The problem at this site was how to grip a largely helical surface on which charged side chains sit among small alanines, a methionine and a phenylalanine. Charges need partners when they leave water, while nonpolar patches need a close fit. The target was a DUF4476 domain-containing protein from Methylobacterium, possibly a single domain of it, and the binder was an antibody Fv. All structures and binding effects here were computed and would need confirming by experiment.

Target sequence: MAHYIKVVDGVVAVEQGGPDHLSKEEICGADAMQFVKAPPAVQAGFVQQSDGSFAPPPPPPAVANPTITSKADLFRRCTDQEAEAIEAALAAQPVRKRRLFETAQYISSDDPDFADLRAAAVKMFGADRAGELLAAS

Starting design: VH: QVQLQQSGAELVKPGASVKLSCKASGYTFTNFDMYWVKQRPGQGLEWIGEIIPKNGDTNFNEKFKSKATLTVDKSSSTAYMQLSSLTSEDSAVYYCTRFGLQMYWGQGTLVTVSA VL: DIQMTQSPASLSVSVGETVTITCRASENVRKLLAWYQQKQGKSPQLLVYAARYLKDGVPSRFSGSGSGTQYSLKINSLQSEDFGSYYCQHFLQLPVTFGGGTKLEIK

Predicted starting complex, target first:
């Protein structure tokens, strides 16, 4: 089976396949000039590497580099109005999440138990200000 | 200074469509969500929906889900609302507002639907 | 959807009087509530956010209070520029909803 890919901005955008006896034009159609032959393992979404090979996009950095924010520094960075808004958003959370926040000394950016609270901060304060408040400390 | 400059008044016939614009300045457009609000003359305010300019995602009040389409052009910091299949019930002032802890409002666009 | 019931619908008062406008939510909105003033022909303007905090530049004669389902906007010693319509709005969840408004008229 012949395998062709179309690369856009360093990323595999389209993949096409067909029997080996068919030409590139018969498989890819009028856009054949924009396709190149590739190993069947190369899939849409793969990213071109500096050596010309293609690799899967890196997974989200779930473990490698979470941002850790001390709760004390979060509130030191807040205005009084921002702190009250965070308290209101926290009060809207289920009891378990409220207690986790109340007992935590640190907030990790990859902790799913704080995801809704982080989203509320982004909505209320905007992405830049929420990022300043939750920056590493 | 946050400013939201809306397009001018529209006089349109029933069944037509109209596209309203809201140009933002004085803040980073992609950092805050944009809301749209309807106000019929002498009446209250209704939330139509929101658009998240960073990725184009939208959420709508169920009442307006088939009526309104929200888009953004990040390069011009402009939000758009298209209203389709206009009826007299759509005659109103339409506001864009930048959502946040403190909200900022555009000046409003009057849409009049008249046979 | 959370219903916001605002009262009174209209109120006729004199300059210098004190008024209180109320807003009742159909469920606990956890102080995620704003108050707006709208003058004739103008867009709504934020007065109070998070139930009790004044927007910068809003005169101290305005105050917001309340919790749970019951919220109030108080205007002490009304000035001529305070006449217009007032709306409450919750932002606890989508859809956000507004109260029906209170028209404050000069007597």
């Amino acid at each position: 089976m012949a395998h062709y890919i179309k690369v856009v901005d360093g990323v595999v955008a389209v993949e096409q396949g067909g029997p080996d006896h068919l030409s590139k034009e018969e498989i890819c159609g009028a856009d054949a000039m924009q396709f190149v032959k590739a190993p069947p393992a190369v899939q849409a979404g793969f990213v071109q590497q500096s050596d010309g090979s293609f690799a899967p996009p890196p997974p989200p950095p779930a473990v490698a580099n979470p941002t850790i924010t001390s709760k004390a520094d979060l509130f030191r960075r807040c205005t009084d109005q921002e702190a009250e808004a965070i308290e209101a958003a926290l009060a809207a959370q289920p009891v378990r999440k409220r207690r986790l926040f109340e007992t935590a000394q640190y907030i990790s950016s990859d902790d799913p138990d704080f995801a809704d609270l982080r989203a509320a901060a982004v909505k209320m304060f905007g992405a830049d200000r929420a990022g300043e408040l939750l920056a590493a400390s | 200074q946050v400013q939201l400059q809306q397009s001018g008044a529209e006089l349109v016939k029933p069944g037509a469509s109209v596209k309203l614009s809201c140009k933002a300045s004085g803040y980073t457009f992609t950092n805050f969500d944009m809301y749209w609000v309807k106000q019929r003359p002498g009446q209250g305010l209704e939330w139509i929906g929101e658009i998240i300019p960073k990725n184009g995602d939208t959420n709508f009040n169920e009442k307006f889900k088939s009526k309104a389409t929200l888009t953004v052009d990040k390069s011009s910091s402009t939000a758009y609302m298209q209203l389709s299949s206009l009826t007299s019930e759509d005659s109103a002032v339409y506001y864009c507002t930048r959502f946040g802890l403190q909200m900022y409002w555009g000046q409003g666009t009057l849409v009049t639907v008249s046979a | 959807d959370i219903q916001m019931t605002q009262s009174p619908a209209s109120l006729s008062v004199s300059v210098g009087e004190t008024v209180t406008i109320t807003c009742r939510a159909s469920e606990n909105v956890r102080k995620l509530l704003a108050w707006y003033q709208q003058k004739q022909g103008k867009s709504p303007q934020l007065l109070v956010y998070a139930a009790r905090y004044l927007k910068d530049g809003v005169p101290s004669r305005f105050s917001g209070s309340g919790s749970g389902t019951q919220y109030s906007l108080k205007i002490n010693s009304l000035q001529s520029e305070d006449f217009g319509s007032y709306y409450c709005q919750h932002f606890l969840q989508l859809p956000v909803t507004f109260g029906g408004g209170t028209k404050l008229e000069i007597k």

Numbering runs sequentially along each chain. Binder residues are marked HC (heavy chain) or LC (light chain), and unmarked residues are the target's. At the start, the HC loops met the stretch from Lys123 to Asp128, while the LC lay along the helix from Gln81 to Ala92.

Round 1 put tyrosine in place of HC Asn31, valine in place of LC Leu32 and leucine in place of LC Phe91. Asn31 had hydrogen-bonded to Asp128 and, backbone to backbone, to Ala127. Leu32 had rested on Ala88, and Phe91 had no steady contact. The mutant's predicted binding was diminished. It could not be placed reliably, and no single substitution could be blamed.

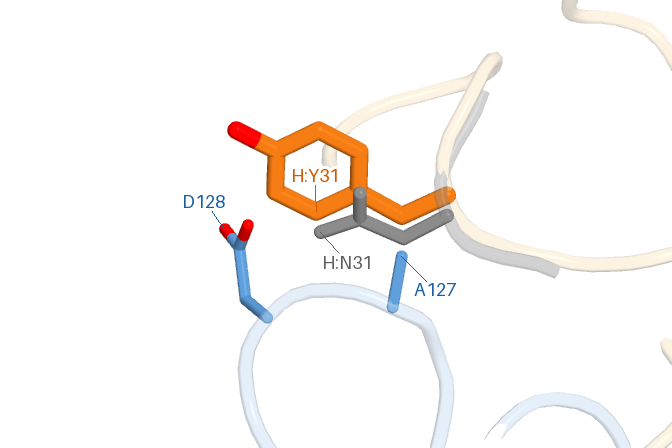
Tyrosine in place of HC Asn31 near Ala127 and Asp128, overlaid on the earlier pose, with the old side chain gray, the new one orange and target residues blue. Here and below, any dashes link polar atoms that lie close in one sampled model; only those that persist from model to model count as bonds in the text.

Round 2 tried asparagine in place of HC Asp33, phenylalanine in place of HC Glu50 and leucine in place of HC Gly100. Both acids had formed salt bridges with Lys123, and the glycine had grazed Lys123 and Met124. Against the target, this variant showed a computed loss in affinity. Its position was uncertain, perhaps because the lysine lost its charge partners or because leucine crowded CDR-H3.

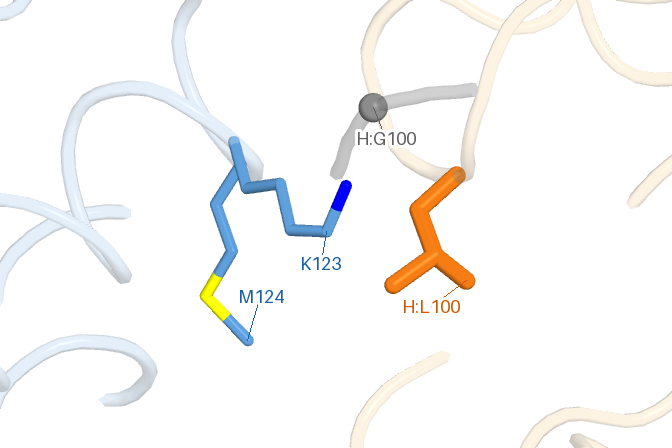
Leucine in place of HC Gly100, overlaid on the earlier pose near Lys123 and Met124.

Round 3 brought aspartate in place of HC Phe99, leucine in place of LC Tyr49 and asparagine in place of LC Arg52. The old residues had lain against Lys123, lain against Gln81 and paired with Glu84, respectively. The binder ended up binding worse in the prediction. No dependable arrangement emerged, and the loss of aromatic surface or of the charge pair could have contributed.

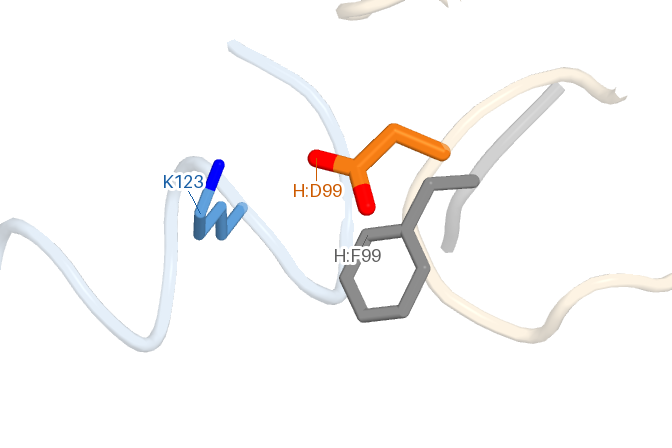
Aspartate in place of HC Phe99, overlaid on the earlier pose near Lys123.

Round 4 had alanine in place of HC Thr28, histidine in place of LC Tyr49 and tryptophan in place of LC Tyr53. Thr28 had only brushed Asp128. Both tyrosines had touched Gln81, and Tyr53 had also hydrogen-bonded to Glu84. Predicted binding was preserved, and the starting sequence remained the working design. Ala28 made no lasting contact, His49 hydrogen-bonded to Gln81, and Trp53 kept the tyrosine's contacts while reaching Asp80. Other rings with hydrogen-bonding groups apparently could do similar work here.

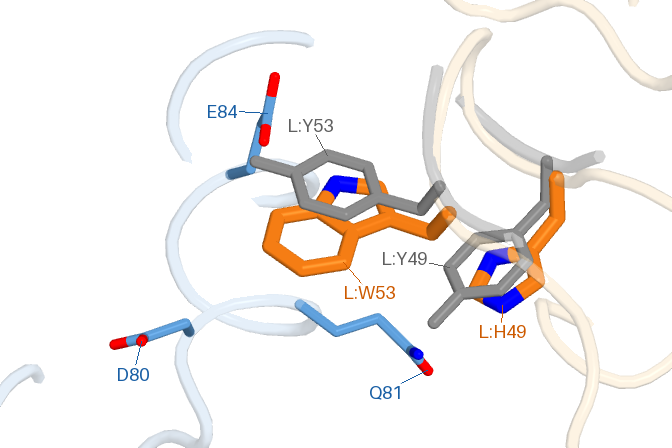
Tryptophan in place of LC Tyr53 and histidine in place of LC Tyr49, with Asp80, Gln81 and Glu84.

Round 5 combined glutamate in place of HC Phe99, alanine in place of HC Leu101 and asparagine in place of LC Tyr53. These had covered Lys123, Phe125 and the Gln81–Glu84 patch, respectively, and Leu101 had shared a backbone hydrogen bond with Met124. The variant came out with lower modelled affinity and no settled position. As in round 3, an acid at HC 99 accompanied a loss, though neither round isolated it.

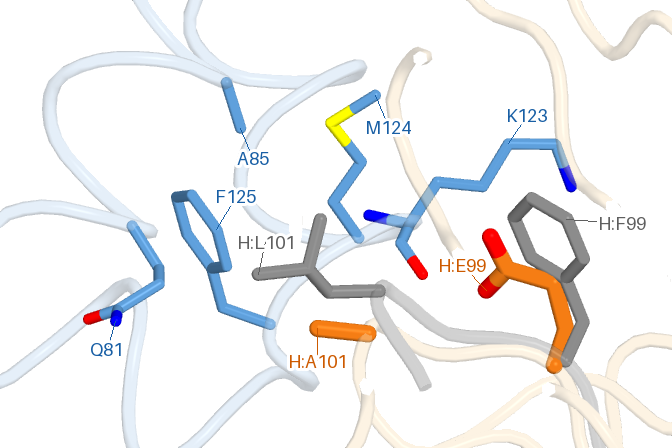
Alanine in place of HC Leu101 and glutamate in place of HC Phe99, overlaid on the earlier pose near Lys123, Met124 and Phe125.

Round 6 put aspartate in place of LC Leu94, a CDR-L3 residue with no steady target contact. The binder was predicted to bind far better, and this became the working design. Asp94 only skimmed Lys123, but HC Tyr35 gained a hydrogen bond to that lysine. The added negative charge probably helped settle the lysine among its partners, since the direct contact alone seemed too slight to explain the gain.

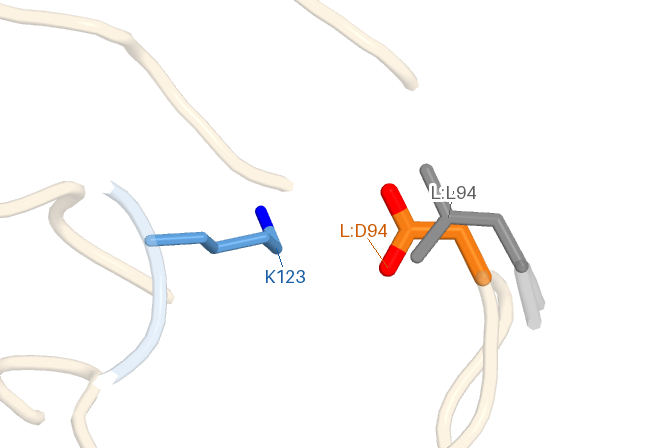
Aspartate in place of LC Leu94, with Lys123.

Round 7 introduced tyrosine in place of both HC Phe99 and HC Leu101, with glutamate in place of LC Phe91. In the working design, Phe99 met Lys123, Leu101 touched Gln81 and bonded to the Met124 backbone, and Phe91 leaned on Met124. The mutant's computed binding was greatly diminished. Its placement was unreliable, so crowding in CDR-H3 and a charge beside the methionine were only possible explanations.

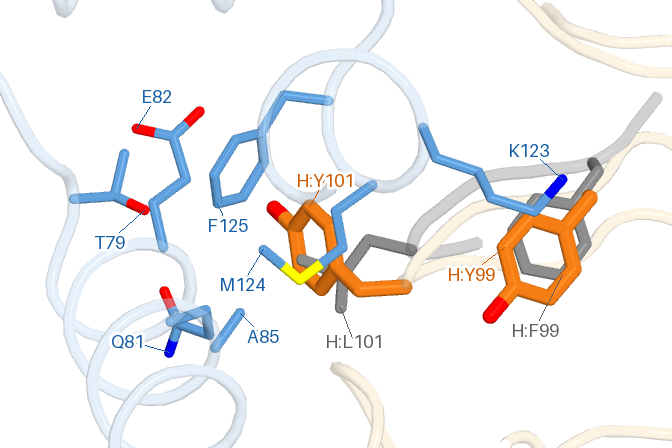
Tyrosine in place of HC Leu101 and HC Phe99, with Gln81, Lys123, Met124 and Phe125.

Round 8 tested proline in place of LC Tyr49, the framework residue lying against Gln81. This variant showed a large predicted loss in affinity, with no trustworthy binding geometry. Proline removed the aromatic ring and restricted the backbone, which may have distorted the neighbouring CDR-L2.

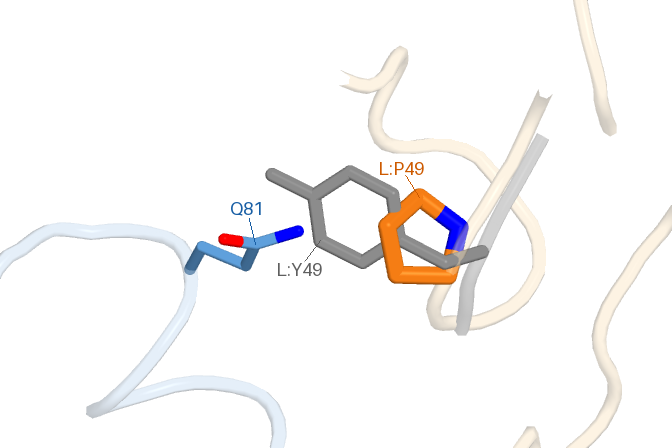
Proline in place of LC Tyr49, with Gln81.

Round 9 used phenylalanine in place of HC Asn31, serine in place of LC Tyr53 and tryptophan in place of LC Asp94. Asn31 had held Ala127 and Asp128, Tyr53 had engaged Gln81 and Glu84, and Asp94 had sat at the edge of Lys123. The binder ended up far worse in modelled binding, and its position was unresolved. Separate parts of the interface had changed together, including the acid gained in round 6, so the cause could not be narrowed down.

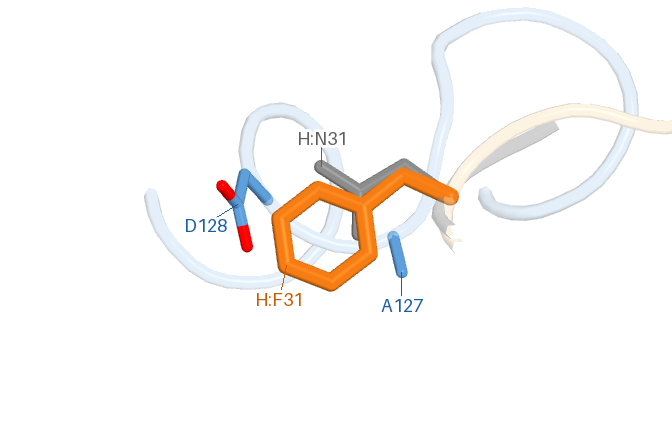
Phenylalanine in place of HC Asn31, overlaid on the earlier pose near Ala127 and Asp128.

Round 10 placed tyrosine in place of LC Arg30, which had rested on Ala91 and Ala92. Predicted binding was enhanced, and the mutant became the working design. Tyr30 kept those contacts and extended to Ala88. The alanines offered a flat, nonpolar face that probably suited a ring better than a flexible, charged chain.

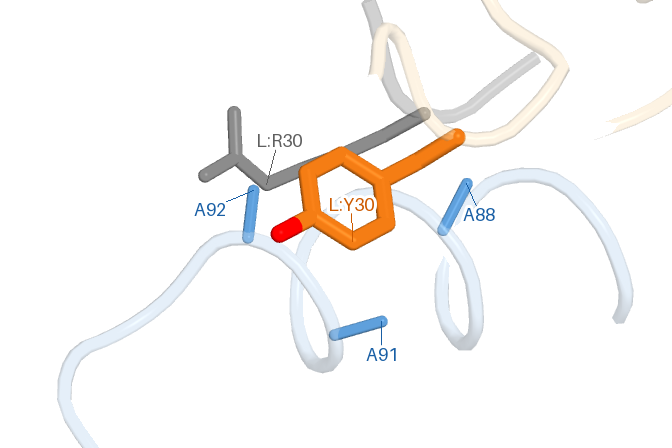
Tyrosine in place of LC Arg30, with Ala88, Ala91 and Ala92.

Round 11 tried leucine in place of HC Asn31, still hydrogen-bonded to Ala127 and Asp128. The variant suffered a large loss in computed affinity. Leu31 retained the backbone bond to Ala127 and still touched Asp128, but lost the hydrogen bond to that acid and the close fit against Ala127. Leucine is near asparagine in size, so the polar amide was probably what mattered. The aromatic substitutions here in rounds 1 and 9 fitted that reading.

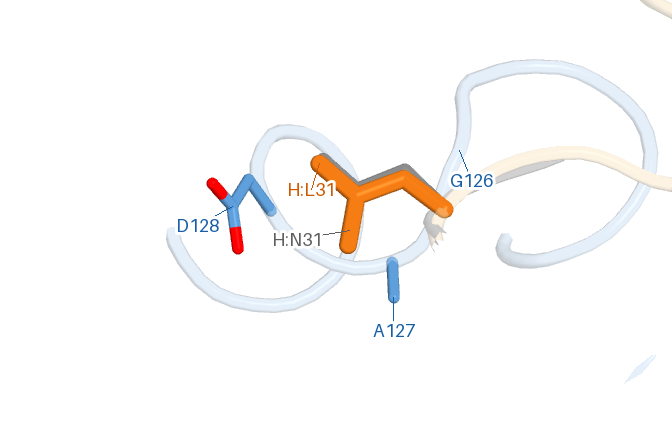
Leucine in place of HC Asn31, with Gly126, Ala127 and Asp128.

Round 12 brought tyrosine in place of HC Asp33, lysine in place of LC Arg52 and tyrosine in place of LC Phe91. Asp33 had paired with Lys123 and Arg52 with Glu84, while Phe91 by then had no steady contact. The binder was expected to bind better, and all three substitutions entered the working design. Tyr33 lay against Lys123, and Lys52 kept the salt bridge. Tyr91, HC Phe99 and HC Leu101 closed around Met124, and LC Leu32 reached Ala85. Tighter packing may have explained the gain, though no substitution could be credited alone. Asp33 was evidently dispensable with HC Glu50 and LC Asp94 present.

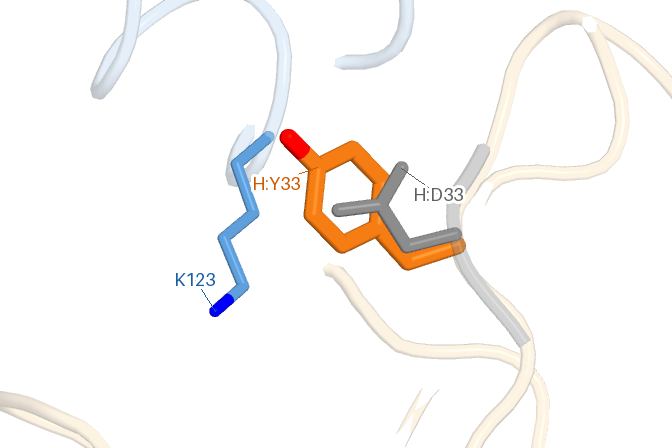
Tyrosine in place of HC Asp33, with Lys123.

Round 13 put phenylalanine in place of LC Gln93, which had no persistent contact. The mutant's modelled binding was preserved, and the working design stood. Phe93 touched Ala92, but this extra contact at the rim apparently added little.

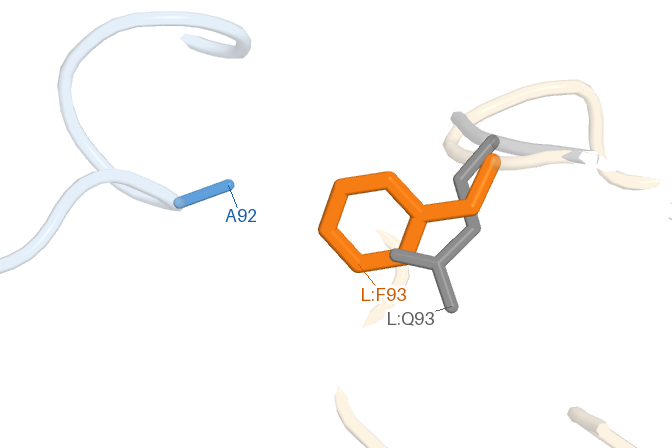
Phenylalanine in place of LC Gln93, with Ala92.

Round 14 tested tryptophan in place of LC Tyr49, beside Gln81. The variant showed a predicted loss in affinity and was set aside. Trp49 still met Gln81 and HC Leu101 gained contact with Phe125, but the salt bridge from LC Lys52 to Glu84 disappeared. The larger ring may have shifted the local fit, which the smaller histidine of round 4 had seemed to leave intact.

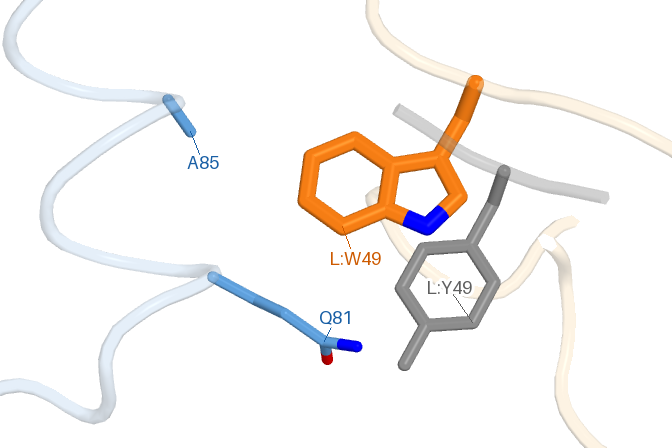
Tryptophan in place of LC Tyr49, with Gln81 and Ala85.

Round 15 tried methionine in place of LC Tyr30, which spanned Ala88, Ala91 and Ala92. The binder was predicted to bind about as well as before, so the tyrosine stayed. Met30 covered Ala88 and Ala91 but not Ala92, and LC Tyr49 gained a hydrogen bond to Gln81. Uncharged cover of the alanines seemed to matter more than the ring itself.

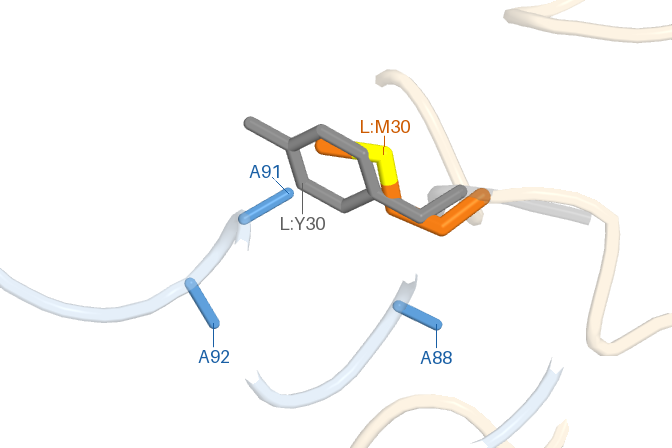
Methionine in place of LC Tyr30, with Ala88, Ala91 and Ala92.

The best design overall was that of round 12, predicted to bind far better than the start. It carried the substitutions HC Tyr33 and LC Tyr30, Lys52, Tyr91 and Asp94. Its interface was modelled with confidence, and Asp94 now formed a salt bridge with Lys123.

Final design: VH: QVQLQQSGAELVKPGASVKLSCKASGYTFTNFYMYWVKQRPGQGLEWIGEIIPKNGDTNFNEKFKSKATLTVDKSSSTAYMQLSSLTSEDSAVYYCTRFGLQMYWGQGTLVTVSA VL: DIQMTQSPASLSVSVGETVTITCRASENVYKLLAWYQQKQGKSPQLLVYAAKYLKDGVPSRFSGSGSGTQYSLKINSLQSEDFGSYYCQHYLQDPVTFGGGTKLEIK

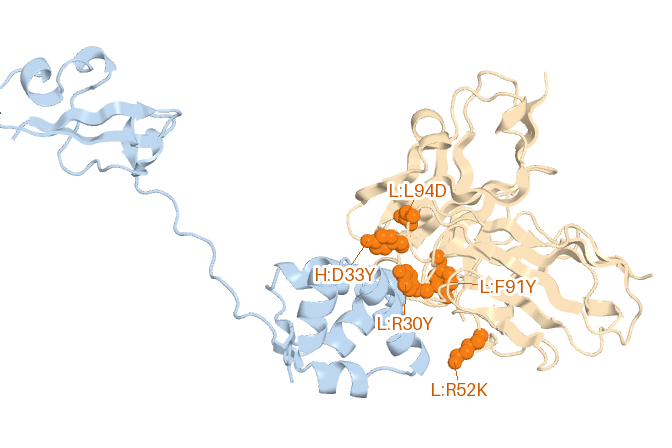
The final complex, with the target pale blue, the binder pale orange and side chains that differ from the start as orange spheres.

The predictions favored enclosing Lys123 with acids at HC 50 and LC 94 and aromatic residues at HC 33, 35 and 99, with HC Phe99, HC Leu101 and LC Tyr91 around Met124. They favored asparagine at HC 31 for Ala127 and Asp128, and tyrosine or methionine at LC 30 over the alanines. Near Gln81 and Glu84, they favored a modest ring at LC 49, a positive charge at LC 52 and a hydrogen-bonding aromatic at LC 53. The clearest things to avoid were leucine at HC 31 and proline or tryptophan at LC 49. Replacing HC Phe99 or Leu101, or shrinking LC Tyr53, also looked unfavorable, although those substitutions were only ever tried alongside others.